# Reading a minibinder interface, substitution by substitution

The target is a CHRD domain-containing protein from Erythrobacteraceae: MRQFQNLARTSLVAASALALSACASYSANDPLDFGTRLAADLDGANEVPKLGDPDGSGDFLAALNAEGRMCYEMEARGTDLITAAHIHEGAAGVAGGVAAPLITPQLGQRANACTEIDAGLAQRILDNPGGFYVNLHNADYPAGAIRGQLRIVE

The starting design is a 69-residue minibinder: QLEYRMKQLSDPTAEEYAKMSPEQQKEFIAKRKAFVREFLEENRGKYDAETQTKFVARAFAPVQDFAAQ

Backbone model:
Amino acid sequence: MRQFQNLARTSLVAASALALSACASYSANDPLDFGTRLAADLDGANEVPKLGDPDGSGDFLAALNAEGRMCYEMEARGTDLITAAHIHEGAAGVAGGVAAPLITPQLGQRANACTEIDAGLAQRILDNPGGFYVNLHNADYPAGAIRGQLRIVE
Amino acid sequence: QLEYRMKQLSDPTAEEYAKMSPEQQKEFIAKRKAFVREFLEENRGKYDAETQTKFVARAFAPVQDFAAQ
Repeated sequence: MRQFQNLARTSLVAASALALSACASYSANDPLDFGTRLAADLDGANEVPKLGDPDGSGDFLAALNAEGRMCYEMEARGTDLITAAHIHEGAAGVAGGVAAPLITPQLGQRANACTEIDAGLAQRILDNPGGFYVNLHNADYPAGAIRGQLRIVE
Repeated sequence: QLEYRMKQLSDPTAEEYAKMSPEQQKEFIAKRKAFVREFLEENRGKYDAETQTKFVARAFAPVQDFAAQ
């Protein structure tokens, strides 16, 4: 009779309640919670006509509406200091013209900003995101260090 | 302090930069990288992202202008 009292009462209930409370506290103020979500995976191998940085990678995430409001985040990894960033109009394997300037990520930090782009440009991006790309330049790769095509994400 | 740091930059002309050897251009780039890194570390959290973007672009203007030709 004494051995069952020590096992049954100790711990079952308290642990479950704490896990639910922690999840509920993180739900506010997403600056990308509007319009259509866009992403690009940046890689030096995607640059044309010359390859970019073989060690370089990065990511771009944005929200864009048809009126031209865009908020975005991006990061560069394995590259030296980024000196410029753009959206270009061009399909994969095509070097196209600048469509919009972007702020640059700082070393070790993600860049984030909100901007207004031309509504006609916004609508063209939303109609054919794969016809546009993000690229980042640096002094070692002044024509482009890392690049990725835009895609719609959930 | 940003305006003071910007005045410390002594830019070559486009002609002067184009006439540099590849080694001289590499040295110029290395000095500008060191200058920008020192500034960004000393001023972490002080300037917004747009201001930092403009500062970095200004520091590398000769390199970017040459590449665009």

The binder's third and fourth helices face a site made largely of loops. It offers acidic Asp80 and Asp140, hydrophobic Leu81, Ile103, Leu107, Ala139 and Pro142, and polar groups at Thr83, Thr104 and Gln106. Below, residues numbered 80 or higher are the target's, and all others are the binder's.

All structures and binding effects here come from computation rather than measurement. Each variant is built on and compared with the current lead, initially the starting design.

## I29L, R44A and T53L

Binder Ile29 rests on target Ala139, and Arg44 grazes Gln109. Thr53 lies against Ile103 and hydrogen-bonds to Thr104, including its backbone. Would you expect this variant to bind better or worse?

Far worse, by prediction, and no reliable pose emerges. Leucine lacks threonine's hydroxyl, so lost hydrogen bonds are a plausible cause, though the substitutions cannot be separated.

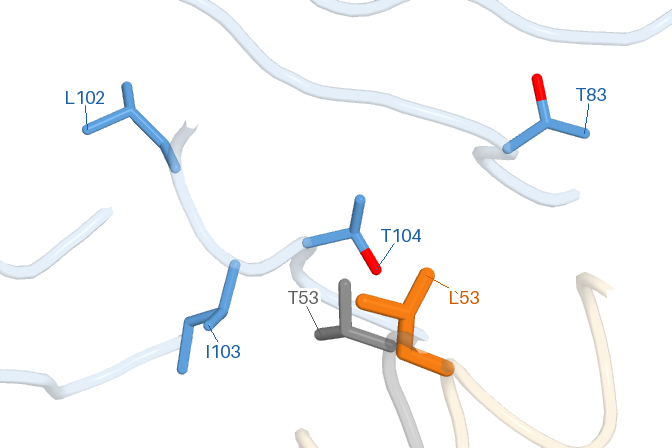
T53L near target Thr83, Ile103 and Thr104, with the old side chain gray, the new one orange and target residues blue. Dashes in these pictures mark polar contacts in a single prediction; the text goes by what most predictions agree on, which may be fewer bonds.

## E27Q, R37A and A49E

Arg37 forms a salt bridge with target Asp80 and leans on Leu107. Ala49 brushes Ile103 and Asn112, while Glu27 has no lasting contact. Do these substitutions strengthen or weaken the complex?

They weaken it in the model. Glu49 reaches Ile103, Ala111 and the Asn112 backbone, but Ala37 loses its partners, the pose shifts and Leu40 leaves Gln106. The missing salt bridge may outweigh the gains.

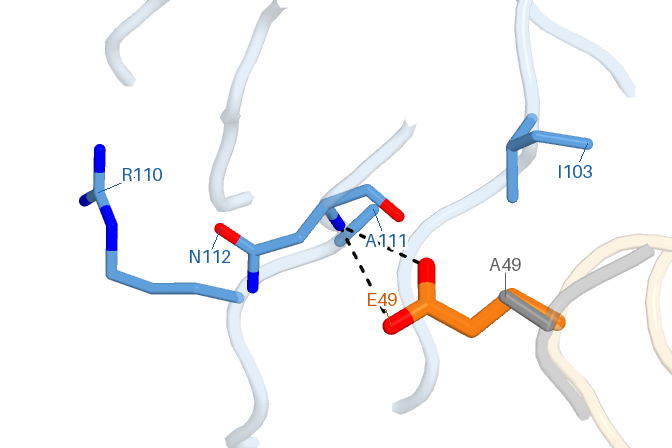
A49E beside target Ile103, Ala111 and Asn112.

## A49Q, R58E and Q64M

Ala49 only skims the target, Arg58 makes no steady contact, and Gln64 sits on target Thr83. How does this variant fare?

It is predicted to fare better and becomes the current lead. Gln49 packs against Ile103 and Ala111 and hydrogen-bonds to the backbone of Arg110 and Asn112. Met64 spans Thr83 and Pro142, Glu58 stays clear, and Leu40 leaves Gln106. An amide suits exposed backbone and methionine suits a proline ring, so either could be helping.

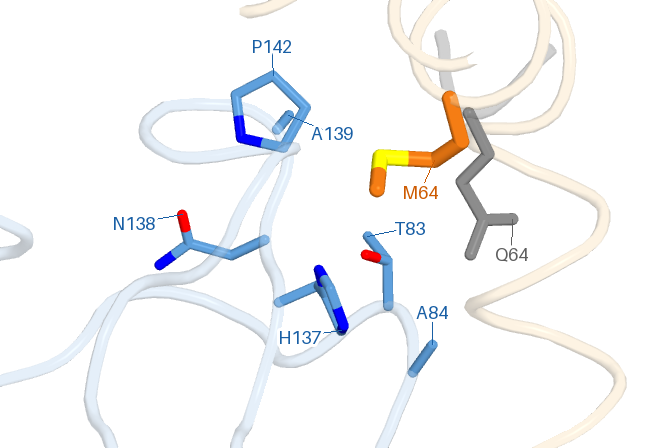
Q64M with target Thr83, His137 and Pro142.

## M6L, P12V and F66A

Met6 in the first helix, Pro12 in a loop and Phe66 in the fourth helix all lack steady target contacts. Does replacing them improve binding?

Yes, predicted binding improves, and all three substitutions are carried forward. The new residues make no steady contact either, so the interface does not explain the gain.

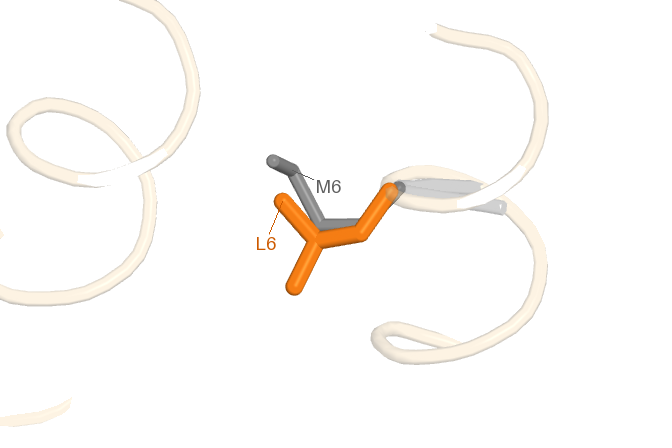
M6L, with no target residue close enough to draw.

## L40A, E50L and A67L

Leu40 now lies against target Leu107, Glu50 against Ile103, and Ala67 against Pro142. Are these substitutions a help or a liability?

They are a predicted liability. Leu67 adds Ala143 and Leu50 stays on Ile103, but Ala40 scarcely reaches Leu107 and Thr53 loses Ile103. Thinner hydrophobic packing may be the cost.

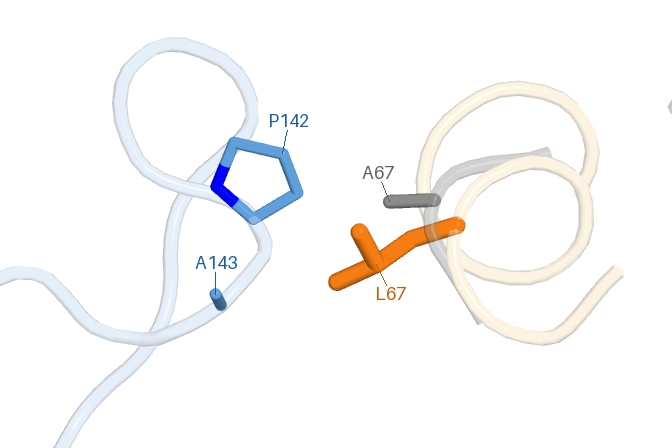
A67L beside target Pro142 and Ala143.

## K33R, Q49L, E50V and M64P

Lys33 bridges target Asp80 and Asp140 and touches Leu81. Gln49 bonds to the Arg110 and Asn112 backbone, Glu50 meets Ile103, and Met64 now covers Thr83, His137 and Pro142. If you were ordering this variant, would you expect better or worse binding?

The prediction is much worse. Arg33 keeps both salt bridges and Val50 keeps Ile103, but Leu49 trades hydrogen bonds for packing and Pro64 only grazes Pro142. The pose shifts, and Thr53 swaps the Thr104 backbone for Gln106. Proline may also distort the fourth helix.

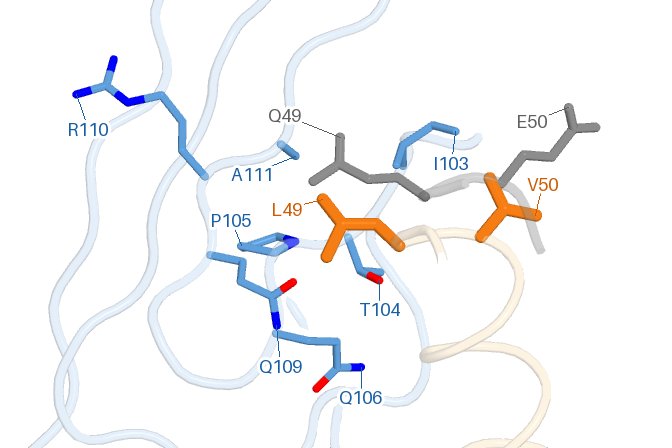
Q49L and E50V near target Ile103, Gln106, Gln109 and Ala111.

## Q49A, V63L and M64R

Gln49 holds the target backbone, Val63 rests on Ala139, and Met64 covers Thr83, His137 and Pro142. Does the variant strengthen or weaken the complex?

It weakens the modelled complex greatly. Leu63 keeps Ala139, but Ala49 hardly touches the target, Arg64 finds no steady partner, and Ala67 leaves Pro142. Loosening both ends of the fourth helix probably accounts for the drop.

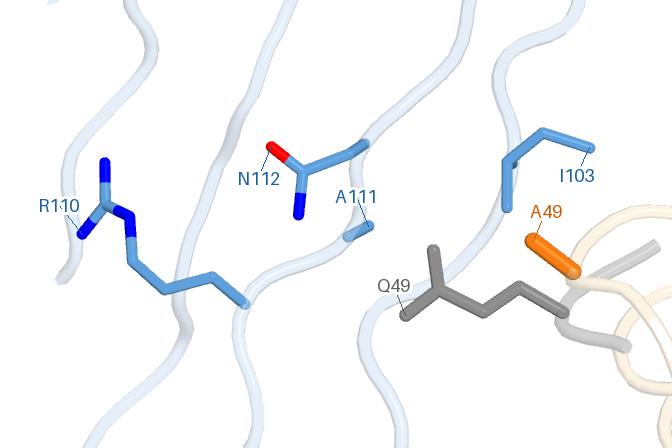
Q49A facing target Ile103, Arg110, Ala111 and Asn112.

## R37E, T53L, V63I and M64E

Arg37 pairs with target Asp80 and now touches Leu81. Thr53 bonds to Thr104, Val63 meets Ala139, and Met64 covers the Pro142 patch. How does this combination compare with the current lead?

It fares far worse in the prediction, with no dependable pose. Likely reasons include an acid facing Asp80, the loss of Thr53's hydroxyl and a charge on the patch methionine covered.

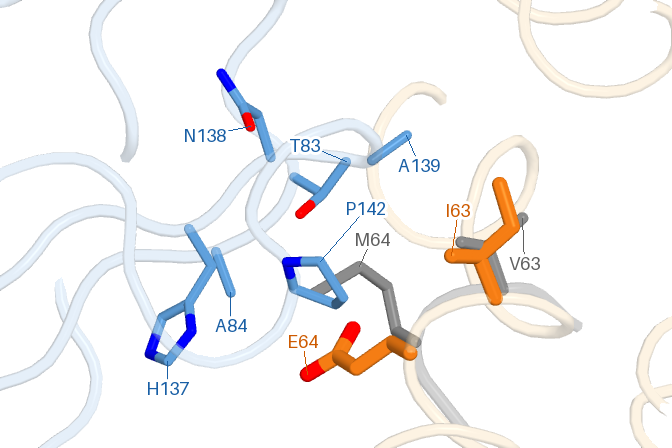
M64E and V63I laid onto the current lead's pose, near target Thr83, His137, Ala139 and Pro142.

## R37E, R44H, T53F and A67G

Arg37 pairs with target Asp80, Arg44 skims Leu107 and Gln109, Thr53 bonds to Thr104, and Ala67 touches Pro142. Is binding improved here?

No, computed binding declines sharply. Glu37 sits near the like charge of Asp80, and Phe53 lies on Thr104 without hydrogen bonds. His44 and Gly67 make only glancing contact. Repulsion and lost polar bonds probably compound each other.

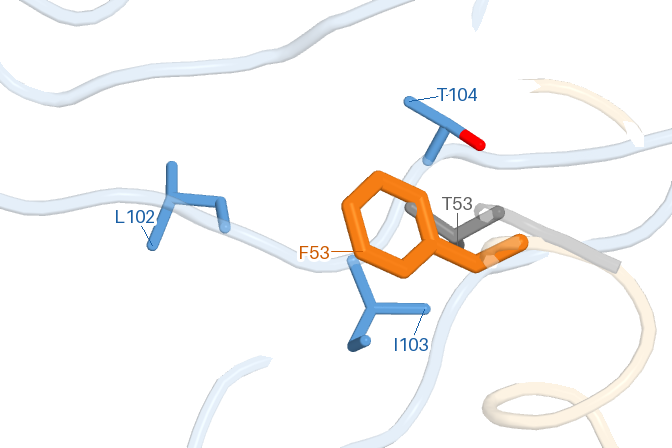
T53F beside target Leu102, Ile103 and Thr104.

## L40I, E50L and T53I

Leu40 contacts target Leu107, Glu50 and Thr53 share Ile103, and Thr53 also bonds to Thr104. Do these hydrophobic replacements help or hinder?

They hinder predicted binding. Ile40 keeps Leu107, but Leu50 disengages, Ile53 touches Gln106 instead of its old partners, and Gln49 loses its Asn112 bond. Isoleucine shares threonine's branching, which suggests that shape cannot stand in for the hydroxyl.

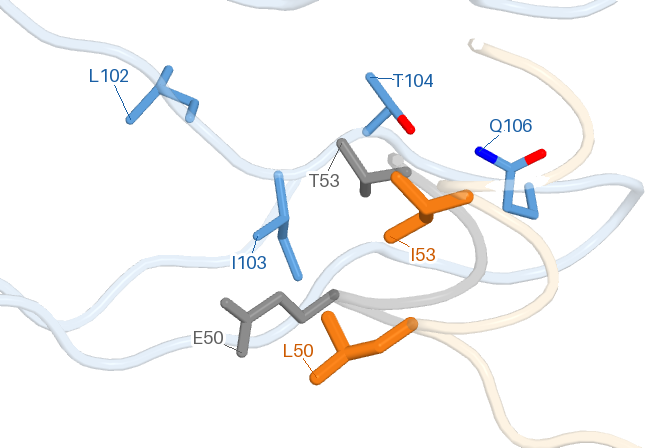
T53I and E50L near target Ile103, Thr104 and Gln106.

## E41S, R44M and M64L

Glu41 leans on target Leu107, Arg44 brushes Leu107 and Gln109, and Met64 spans Thr83, His137 and Pro142. Should this variant bind better or worse?

It is predicted to bind much worse. Met44 settles on Leu107 and Gln109, but Ser41 loses contact and Leu64 retains only Thr83. Methionine's unbranched reach may matter more than hydrophobicity alone.

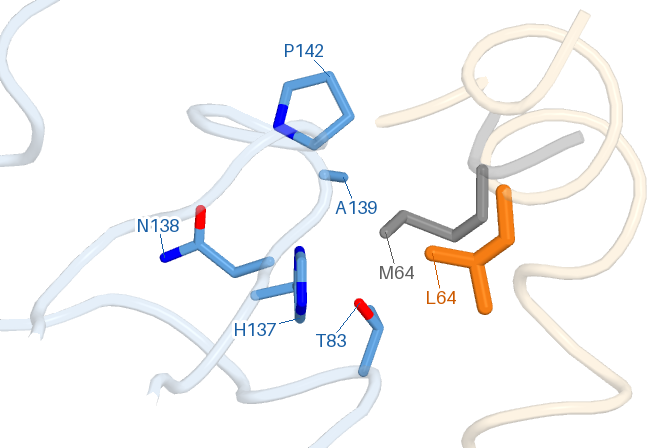
M64L with target Thr83, His137 and Pro142.

## L40I, E50D and F60T

Leu40 touches target Leu107, Glu50 touches Ile103, and Phe60 lies across Leu81, Thr83 and Ala139. Does the complex get stronger or weaker?

Far weaker, according to the model, which cannot place the binder with confidence. Threonine is probably too small to replace a ring joining three target residues, though the other substitutions may contribute.

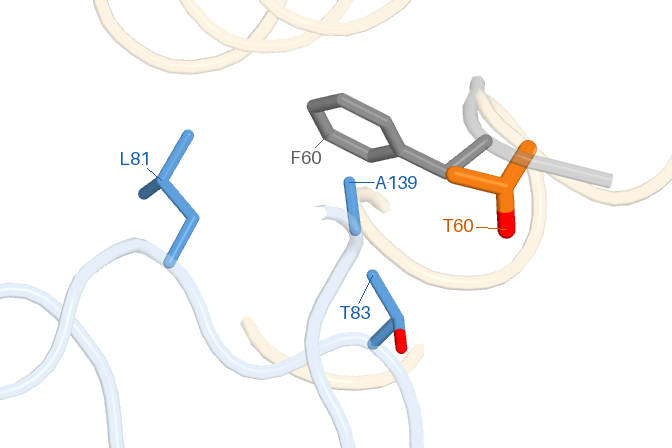
F60T laid onto the current lead's pose, facing target Leu81, Thr83 and Ala139.

## I29W, R37K and V56S

Ile29 rests on target Ala139, Arg37 engages Asp80 and Leu81, and Val56 sits on Thr83. How does this set fare?

Its predicted binding is much poorer, and its pose is uncertain. Tryptophan may crowd Ala139, lysine may not reproduce arginine's pairing despite its charge, and serine offers less nonpolar surface than valine.

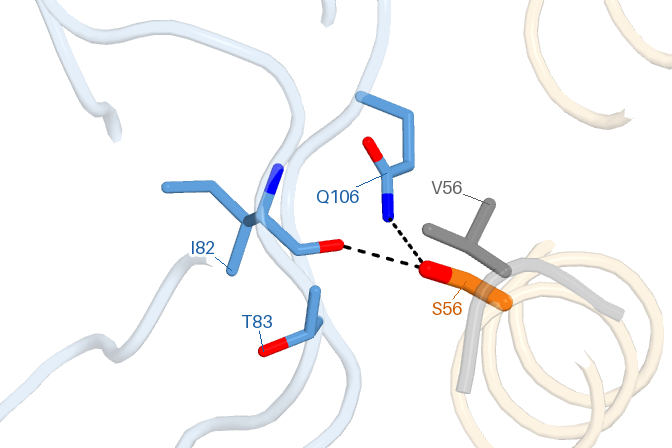
V56S near target Ile82, Thr83 and Gln106.

## I29R, K33Y and Q49N

Ile29 meets target Ala139, Lys33 bridges Asp80 and Asp140, and Gln49 bonds to the Arg110 and Asn112 backbone. Has binding improved in this variant?

No, predicted binding is on a par, and the current lead stays. Arg29 keeps Ala139 and forms a salt bridge with Asp140. Tyr33 lies against Asp80 and Leu81 and hydrogen-bonds to the backbone of Ala139 and Asp140, while Asn49 keeps only the Asn112 bond. The new interactions appear to offset those lost.

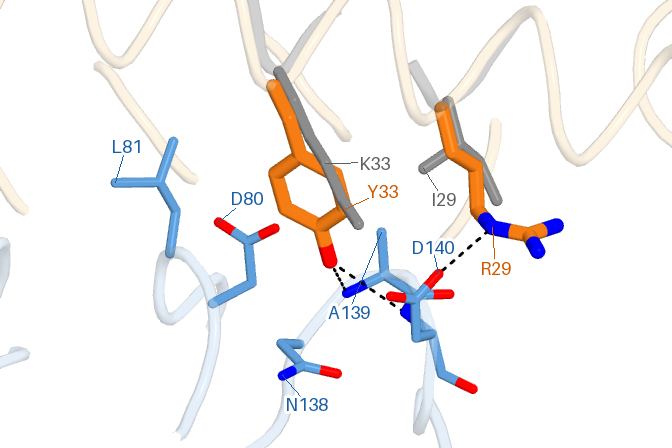
K33Y and I29R beside target Asp80, Leu81, Ala139 and Asp140.

## L40I, R44W, Q52R and V63W

Leu40 contacts target Leu107 and Val63 contacts Ala139. Arg44 skims Leu107 and Gln109, and Gln52 skims Gln106. Are these changes an asset or a liability?

They are a large liability in the prediction. Ile40 holds Leu107 and Trp44 spreads over Gln106, Leu107 and Gln109, but Arg52 and Trp63 have no steady partners. Ile29 also leaves Ala139, and Gln49 loses its Arg110 bond. The added bulk may unsettle the fit.

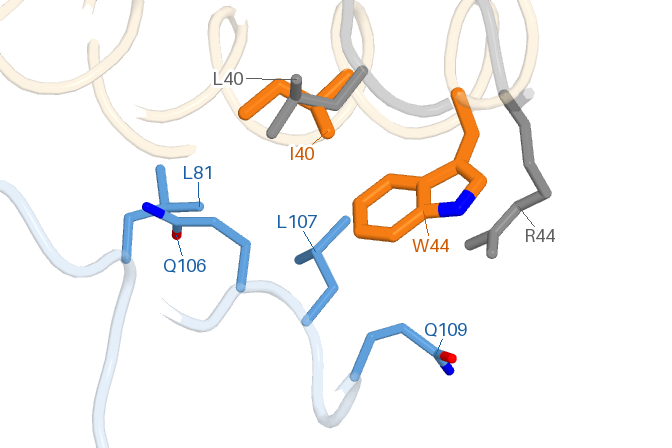
R44W and L40I near target Gln106, Leu107 and Gln109.

## K33R, Q49A and V63I

Lys33 engages target Asp80, Asp140 and Leu81, Gln49 holds the backbone around Ala111, and Val63 meets Ala139. Would you order this variant expecting better binding, or worse?

Predicted binding drops. Arg33 keeps the salt bridges but not Leu81, Ile63 stays on Ala139, and Ala49 just brushes Ile103. The missing backbone hydrogen bonds seem the likeliest cause.

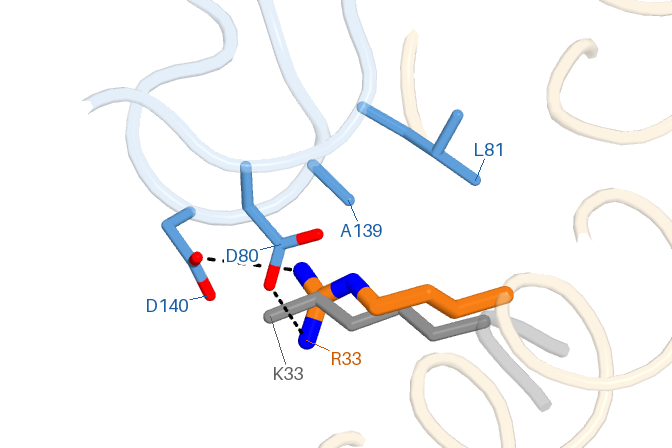
K33R with target Asp80, Leu81 and Asp140.

## Q1N, L2P, S10P and D48S

Gln1, Ser10 and Asp48 lie in loops, and Leu2 begins the first helix. None steadily touches the target. Does changing them strengthen or weaken the complex?

It strengthens the predicted complex, and this variant becomes the current lead. The replacements make no steady contacts that would explain it. The prolines might stiffen the binder, but that is conjecture.

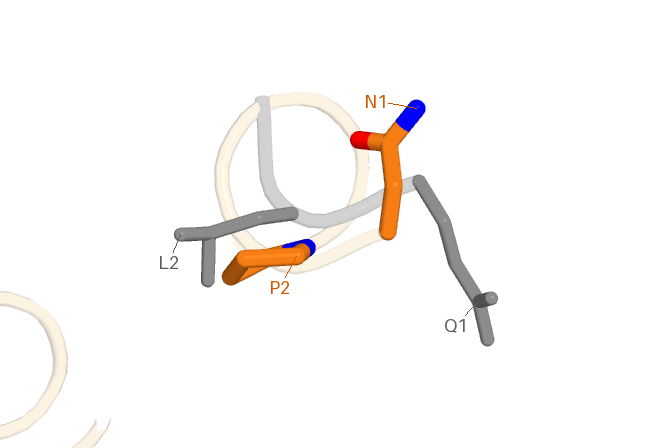
Q1N and L2P, with no target residue near enough to show.

## R37K, L40K, A57D and F60R

Arg37 pairs with target Asp80, Leu40 meets Leu107, Ala57 grazes Thr83, and Phe60 covers Leu81, Thr83 and Ala139. How does the variant fare?

Far worse in the model, with no trustworthy pose. Charges replace nonpolar side chains at positions 40, 57 and 60, and stripping water from them at the interface is probably costly.

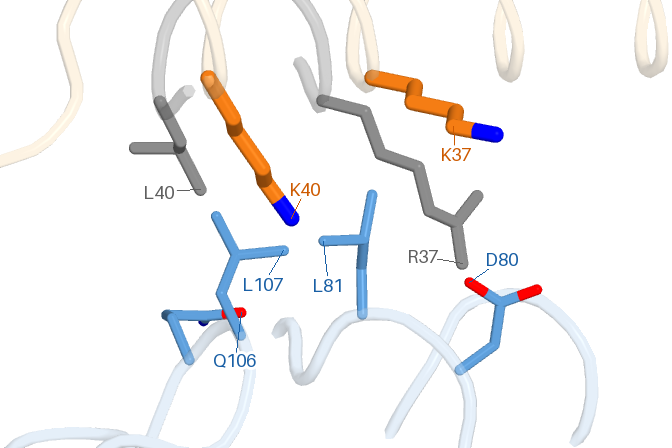
L40K and R37K laid onto the current lead's pose, near target Asp80, Leu81 and Leu107.

## R44S, V56Y, M64I and A67I

Arg44 brushes target Leu107 and Gln109, and Val56 now touches Thr83 and Gln106. Met64 and Ala67 share Pro142, with Met64 also on Thr83 and His137. Is binding improved?

No, predicted binding falls steeply, and the pose cannot be settled. Tyrosine may overfill valine's space, and isoleucine may lack methionine's reach, though neither is tested alone.

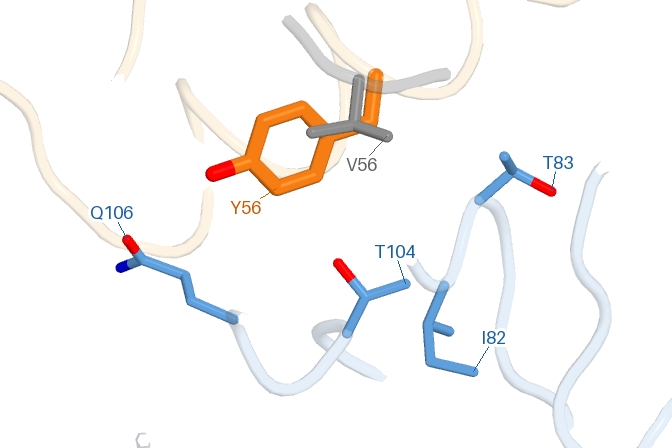
V56Y near target Thr83, Thr104 and Gln106.

## The resulting design

The best design overall carries A49Q, R58E and Q64M, then M6L, P12V and F66A, then Q1N, L2P, S10P and D48S. Its modelled interface is confident, and it is predicted to bind far better than the start.

Its sequence is: NPEYRLKQLPDVTAEEYAKMSPEQQKEFIAKRKAFVREFLEENRGKYSQETQTKFVAEAFAPVMDAAAQ

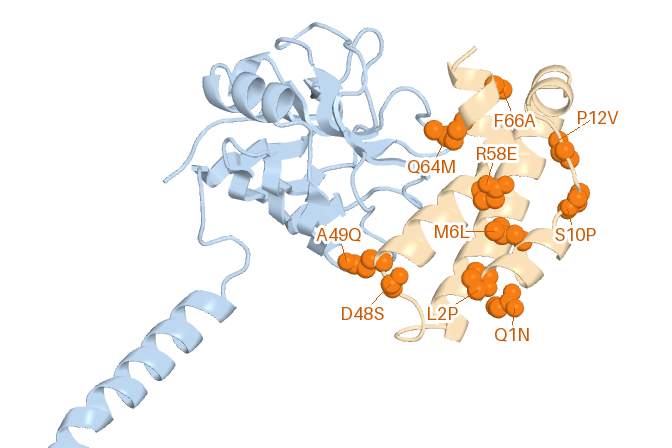
The final complex, with the target pale blue, the binder pale orange and side chains that differ from the start as orange spheres.

## What this target wants

Because substitutions always came in groups, each preference is an inference. On the binder's third helix, the predictions favor positive charge facing target Asp80 and Asp140, supplied by Arg37 and Lys33, although Arg29 with Tyr33 appears a workable alternative to Ile29 with Lys33. Val36 and Leu40 provide hydrophobic cover for target Leu81 and Leu107.

On the fourth helix, they favor an amide at position 49 for the target backbone at Arg110 and Asn112, and threonine at 53 for hydrogen bonds to Thr104. Phe60 supplies a broad ring over Leu81, Thr83 and Ala139, and Met64 a long, flexible chain reaching His137 and Pro142. Compact Val56, Val63 and Ala67 complete the fit.

The predictions disfavor an acid at 37, purely hydrophobic residues at 49 or 53, charges at 40, 60 or 64, and large rings at 56 or 63. Positions away from the interface also deserve attention, since changes there improve predicted binding without touching the target.